Researcher: What is the starting design, and how does it sit on its target?

The target is the ATP-dependent Clp protease adaptor ClpS from Pseudonocardiaceae: MKDEMGWRVVVRDDDVTTVHLVAYVLHLVCELPLPAAVDLMWQVHTRGEAEVDRFAGRHEAERLVARLQGYGLHGMVRAA

The binder is an antibody Fv: VH: QVQLQESGPGLVKPSETLSLTCTVSGFSISNSNLHWVRQAPGKGLEWLGVIFVGIYTQYNTPFTSRLTISVDTSKNQFSLKLSSVTAADTAVYYCARVYRGSDMHWGQGTLVTVSS VL: EIVLTQSPDFQSVTPKEKVTITCRASQSVDISVHWYQQKPDQSPKLLIKHSSQLLSGIPSRFSGSGSGTDFTLTINSLEAEDAATYYCQQLLSLPITFGQGTKLEIK

The predicted pose of the binder on its target:
Amino acid sequence: MKDEMGWRVVVRDDDVTTVHLVAYVLHLVCELPLPAAVDLMWQVHTRGEAEVDRFAGRHEAERLVARLQGYGLHGMVRAA
Amino acid sequence: QVQLQESGPGLVKPSETLSLTCTVSGFSISNSNLHWVRQAPGKGLEWLGVIFVGIYTQYNTPFTSRLTISVDTSKNQFSLKLSSVTAADTAVYYCARVYRGSDMHWGQGTLVTVSS
Amino acid sequence: EIVLTQSPDFQSVTPKEKVTITCRASQSVDISVHWYQQKPDQSPKLLIKHSSQLLSGIPSRFSGSGSGTDFTLTINSLEAEDAATYYCQQLLSLPITFGQGTKLEIK
Repeated sequence: MKDEMGWRVVVRDDDVTTVHLVAYVLHLVCELPLPAAVDLMWQVHTRGEAEVDRFAGRHEAERLVARLQGYGLHGMVRAA
Repeated sequence: QVQLQESGPGLVKPSETLSLTCTVSGFSISNSNLHWVRQAPGKGLEWLGVIFVGIYTQYNTPFTSRLTISVDTSKNQFSLKLSSVTAADTAVYYCARVYRGSDMHWGQGTLVTVSS
Repeated sequence: EIVLTQSPDFQSVTPKEKVTITCRASQSVDISVHWYQQKPDQSPKLLIKHSSQLLSGIPSRFSGSGSGTDFTLTINSLEAEDAATYYCQQLLSLPITFGQGTKLEIK
């Protein structure tokens, strides 16, 4: 279901955000259980980025990106 | 310069607790990922667990009942305790940190022997 | 948990020959496989990260390739100093896992 959706929300690593911030923002904003948020944070840390959610509508993806950016994360929307 | 250095007793009796400390320099551990890895003599590398300081601790499944990783940020140190040891726990123990871009920085390793 | 399986476990090799070591992941890890060399009484030394990125100071006879589940470490024209045990590693997902190791000896 979500794998067939057209819009991906991606978080990229950067020089400013800590692993602490990334994990907790994903936990609170994306409503992920802490182990899942840690796994995505770990992918950001080691791989440089991770896909954190998908949406059928672009505006829903952009809304999540805006929230992530408000907490200092480097979020972006990409076509699936 | 980043350095990690393991310290602790080289000999531990069966059924007791193996306890090691890693002293870190060149970075603050306060927002770090800190790992323990071991290698039994003549065997491969085995990841034991990680602490994301102030967030989360994860242990490798076989060790969840016996392993504790803890931290003392004031000393820039973190520690491993492995309870109820047997001869199978004889190994060189490494502390480590994974840096951006998947660079794993290792300590020198310390041999711990479990023997009567 | 992502299991890494190396082949071969052991290889005795004549100097100057080409050596190939393979690593197979139980599920896709994209290019997130890293290769280590370990000599006796030393900690592992990172040679290659992200499947093919050779670290500074590592001789150019070492190279890596692969993506997804199948990865290869190649040593072109083996030298005596390359006798060691080689490990592949993934750290994309926790728990971090290693291949079982490949021991190279000089004939």

Modeller: Everything here is computational: structures and outcomes alike come from prediction, not measurement. Binder residues carry a VH or VL label and are numbered sequentially along each chain.

The Fv gathers around target W42, with VH N33, H35, F52 and V98 and VL L94 against it. VH I55 and Y56 cover a largely hydrophobic patch that includes target V19, Y24, L34 and V38. Salt bridges join VH R100 to target D13 and VL D30 to target R47.

Researcher: Is the VH Y99I variant's predicted binding stronger or weaker?

Modeller: Neither; about equal, so the start remains the baseline. Tyrosine and isoleucine both only graze target H45 from this CDR-H3 position, suggesting that the ring adds little to the interface.

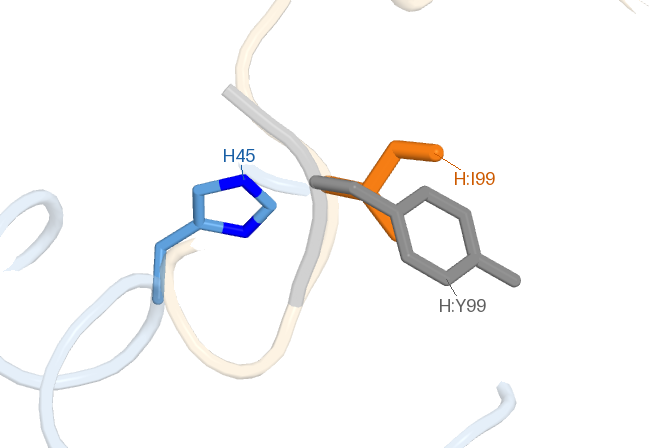
VH Y99I beside target H45, with the old side chain gray, the new one orange and the target blue. Here and below, any dashes link polar atoms that lie close in one sampled model; the discussion ignores those that don't recur across predictions.

Researcher: Is VH S102D a neutral change as far as modelled binding goes?

Modeller: No, it's highly detrimental. The CDR-H3 serine hydrogen-bonds to the backbone of target T46, whereas the aspartate variant cannot be placed reliably. A larger, charged group may fit poorly so close to the target backbone.

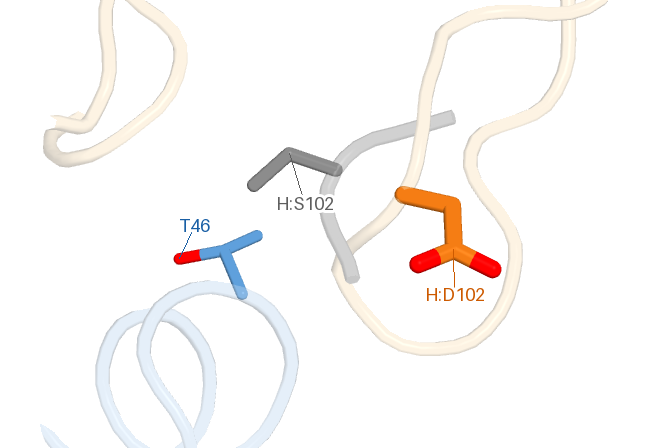
VH S102D beside target T46.

Researcher: Classify predicted binding with VL L91F as increased, decreased or unchanged.

Modeller: Greatly decreased. This CDR-L3 leucine hydrogen-bonds through its backbone to target W42, and with phenylalanine the binding arrangement becomes uncertain. The same backbone atoms are available, so the rigid ring may be keeping the loop from seating.

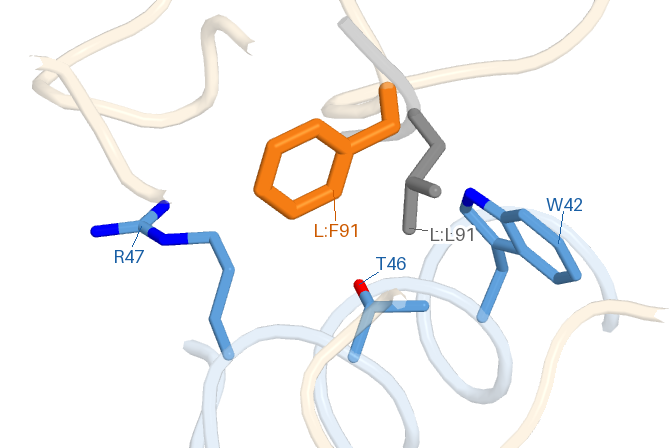
VL L91F with target W42, T46 and R47.

Researcher: Pick the word for VH S102V's expected binding: stronger or weaker?

Modeller: Weaker. Valine has no hydroxyl to offer the backbone of target T46, but its branched bulk could just as well be the problem. No dependable structure emerges to separate those explanations.

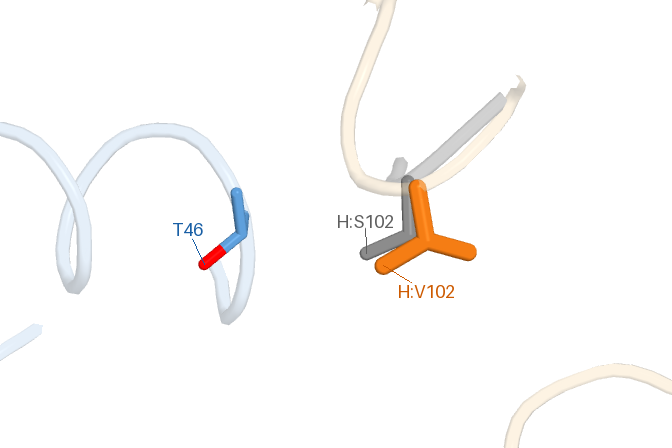
VH S102V beside target T46.

Researcher: Is VL L91R predicted to be neutral for binding?

Modeller: No, it's strongly detrimental. Where leucine's backbone bonds to target W42, arginine leaves no trustworthy geometry to inspect. Both an aromatic and a long, charged replacement fare badly, which suggests that this site suits a moderately sized aliphatic residue.

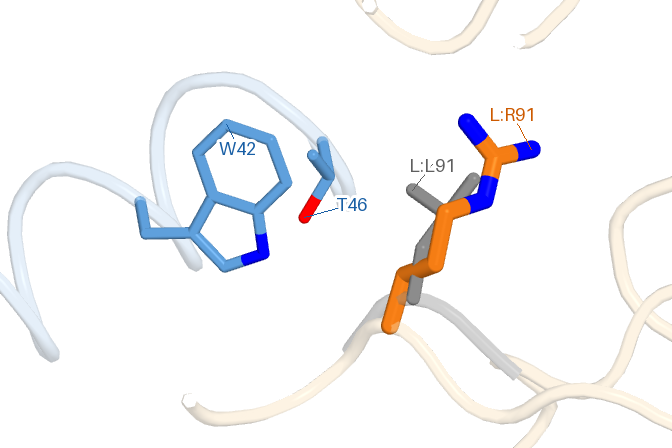
VL L91R with target W42 and T46.

Researcher: Does VH Q58R leave computed binding increased, decreased or unchanged?

Modeller: Increased, and this variant becomes the baseline. The CDR-H2 glutamine has no lasting contact with the target. Arginine, longer and positively charged, forms a salt bridge with target D39 and a hydrogen bond to the backbone of target P35. These probably account for the gain, which comes even though VH S102 loses its hydrogen bond to target T46.

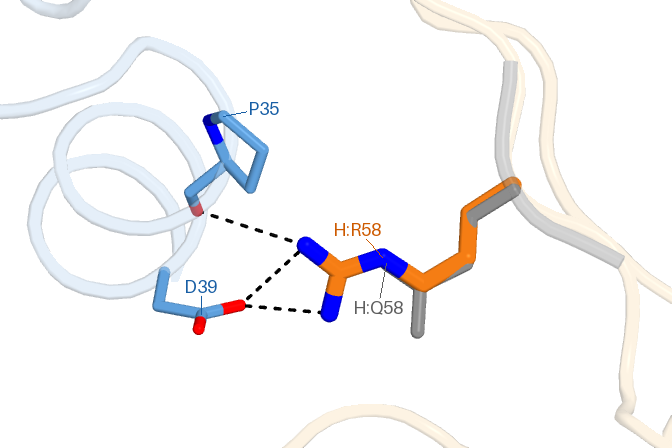
VH Q58R with target P35 and D39.

Researcher: On that baseline, is VH I55Y predicted to bind more strongly or more weakly?

Modeller: Neither; about equally. Isoleucine lies against target V19, H20 and Y24. Tyrosine instead meets target H20, A23 and L34, while neighbouring VH Y56 loses touch with target P35. It looks like an even trade of packing surfaces, and isoleucine stays.

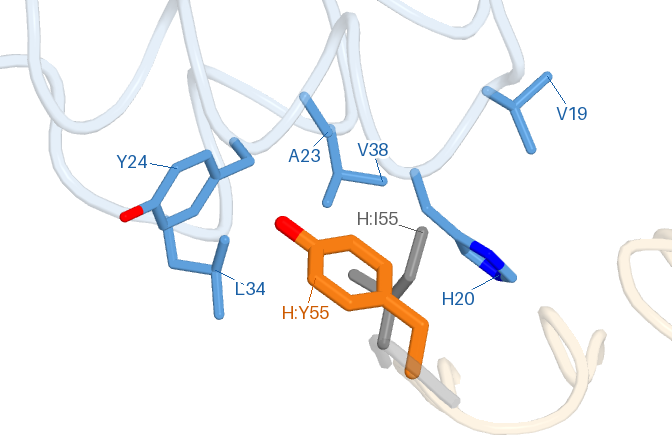
VH I55Y with target V19, H20, A23, Y24, L34 and V38.

Researcher: Is VL L94M neutral for modelled binding?

Modeller: Yes, neutral, so it is not kept. Both side chains rest on target W42 from CDR-L3, as suits similarly sized hydrophobic groups beside an indole ring. VL L92 loses its contact with target Q43 at no evident cost.

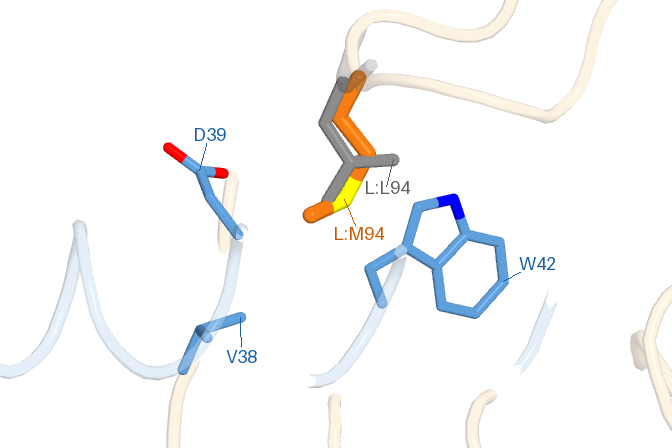
VL L94M with target V38, D39 and W42.

Researcher: How would you classify the predicted effect of VH N33R on binding?

Modeller: Sharply decreased. The compact CDR-H1 asparagine sits against target W42, and the arginine variant has no reliable placement. With several binder residues already surrounding that tryptophan, there may be no room for a long, charged side chain.

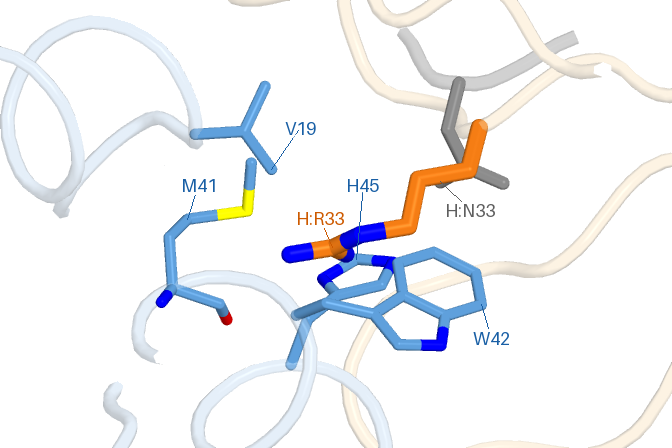
VH N33R, with the variant laid onto the earlier design's pose, near target V19, M41, W42 and H45.

Researcher: Stronger or weaker: what is the prediction for VH R58N?

Modeller: Much weaker, so arginine stays. Asparagine gives up both the salt bridge to target D39 and the hydrogen bond to the backbone of target P35, and finds no stable substitute. Like glutamine, it is polar but fails to engage, so reach and positive charge appear to matter.

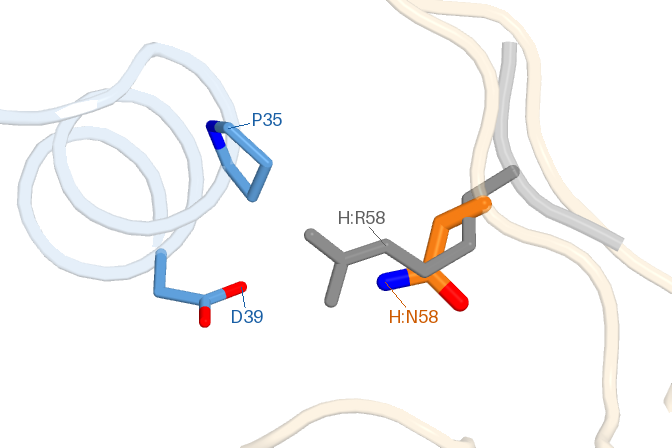
VH R58N with target P35 and D39.

Researcher: Is VH Y99A a neutral mutation as far as predicted binding goes?

Modeller: No, it's beneficial, and it joins VH Q58R in the baseline. The tyrosine has no persistent target contact by this stage, and alanine only brushes target H45, but VH S102 now settles against target T46. Removing bulk may let CDR-H3 sit better, which the larger isoleucine might not have allowed. Alanine's own contacts do not explain the gain.

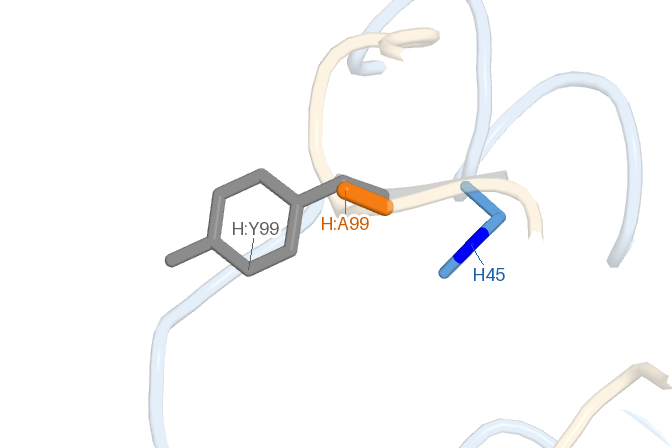
VH Y99A beside target H45.

Researcher: With VH V98Y, is expected binding increased, decreased or unchanged?

Modeller: Decreased. Valine touches target W42 and hydrogen-bonds through its own backbone to target H45. Tyrosine spreads over target W42, H45 and T46, and VH R100 gains packing against that histidine, but the hydrogen bond disappears. So does the backbone-to-backbone bond between VH G101 and target H45, along with the packing of VH N31 on target T18 and VH S102 on target T46. The ring seems to win surface at the expense of the loop's fit, and valine stays.

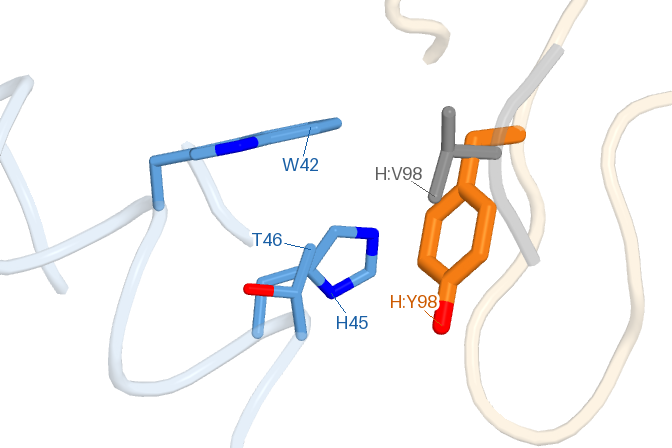
VH V98Y with target W42, H45 and T46.

Researcher: Pick the word for the VH S102G variant's modelled binding: stronger or weaker?

Modeller: Stronger, so glycine enters the baseline. Serine rests against target T46, whereas glycine only skims target H45 and T46. Elsewhere, VL S32 gains a hydrogen bond to target R47. Given the losses with aspartate and valine, small size is probably what counts here, perhaps helped by glycine's backbone freedom. The hydroxyl appears dispensable.

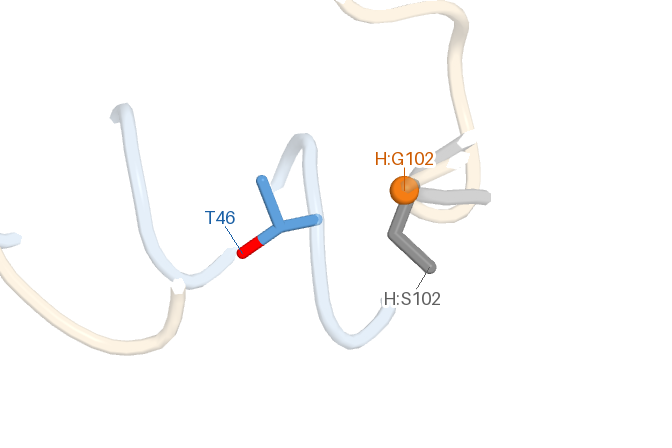
VH S102G beside target T46.

Researcher: Is VL S93F neutral for computed binding?

Modeller: Yes, neutral, and serine stays. This CDR-L3 position hardly engages either way: serine grazes target W42, and phenylalanine grazes target Q43. The bond from VL S32 to target R47 is lost, which cautions against crediting it alone for the glycine result.

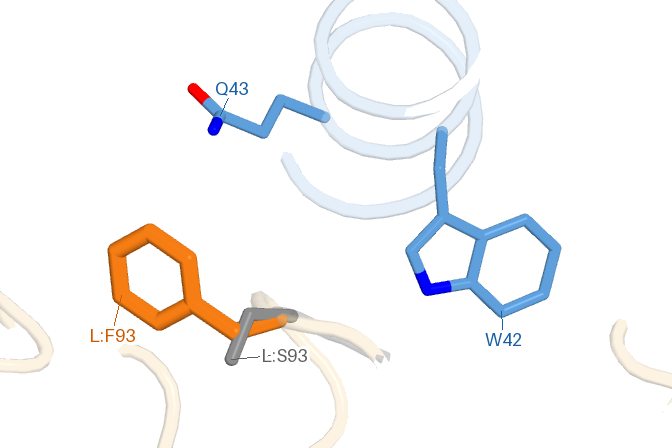
VL S93F with target W42 and Q43.

Researcher: Classify the effect of VH I55Q on predicted binding.

Modeller: Decreased, so it is not kept. Isoleucine's packing against target V19, H20 and Y24 gives way to no consistent contact. VH N33 also loses target W42, and VH F52 loses target V38, while VH N31 swaps its hydrogen bond to target H20 for one to the backbone of target V19. Since tyrosine is tolerated, this patch probably needs a hydrophobic or aromatic surface that glutamine cannot supply.

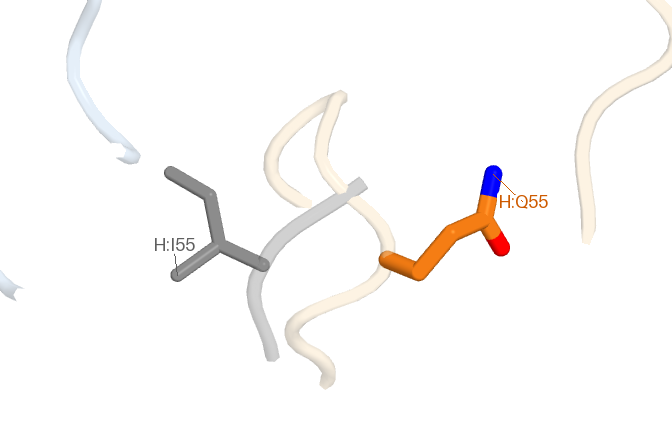
VH I55Q, with the old binder laid onto the new pose and no target residue close enough to be drawn.

Researcher: Which design comes out best overall?

Modeller: The one carrying VH Q58R/Y99A/S102G. It is predicted to bind far better than the start, and its interface is modelled with confidence.

Its sequence is: VH: QVQLQESGPGLVKPSETLSLTCTVSGFSISNSNLHWVRQAPGKGLEWLGVIFVGIYTRYNTPFTSRLTISVDTSKNQFSLKLSSVTAADTAVYYCARVARGGDMHWGQGTLVTVSS VL: EIVLTQSPDFQSVTPKEKVTITCRASQSVDISVHWYQQKPDQSPKLLIKHSSQLLSGIPSRFSGSGSGTDFTLTINSLEAEDAATYYCQQLLSLPITFGQGTKLEIK

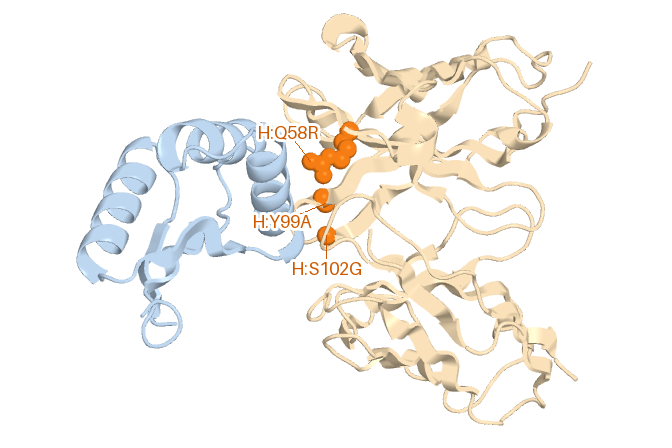
The final complex, with the target pale blue, the binder pale orange and the side chains changed by VH Q58R/Y99A/S102G as orange spheres.

Researcher: What does this target want from a binder?

Modeller: The predictions favor enclosing target W42 with VH N33, H35, F52 and V98 and VL L94 and I96, plus a backbone hydrogen bond from VL L91. The hydrophobic patch suits aliphatic or aromatic packing at VH 55, alongside VH Y56. Charges pair up at three sites: VH R58 with target D39, VH R100 with target D13, and VL D30 with target R47, though only the first is tested by mutation. In CDR-H3, they favor small residues at VH 99 and 102, with the backbones of VH V98 and G101 bonded to target H45.

They disfavor phenylalanine or arginine at VL 91, arginine at VH 33, tyrosine at VH 98, aspartate or valine at VH 102, and neutral amides at VH 55 or 58. Methionine at VL 94 and phenylalanine at VL 93 are tolerated, but bring no predicted gain.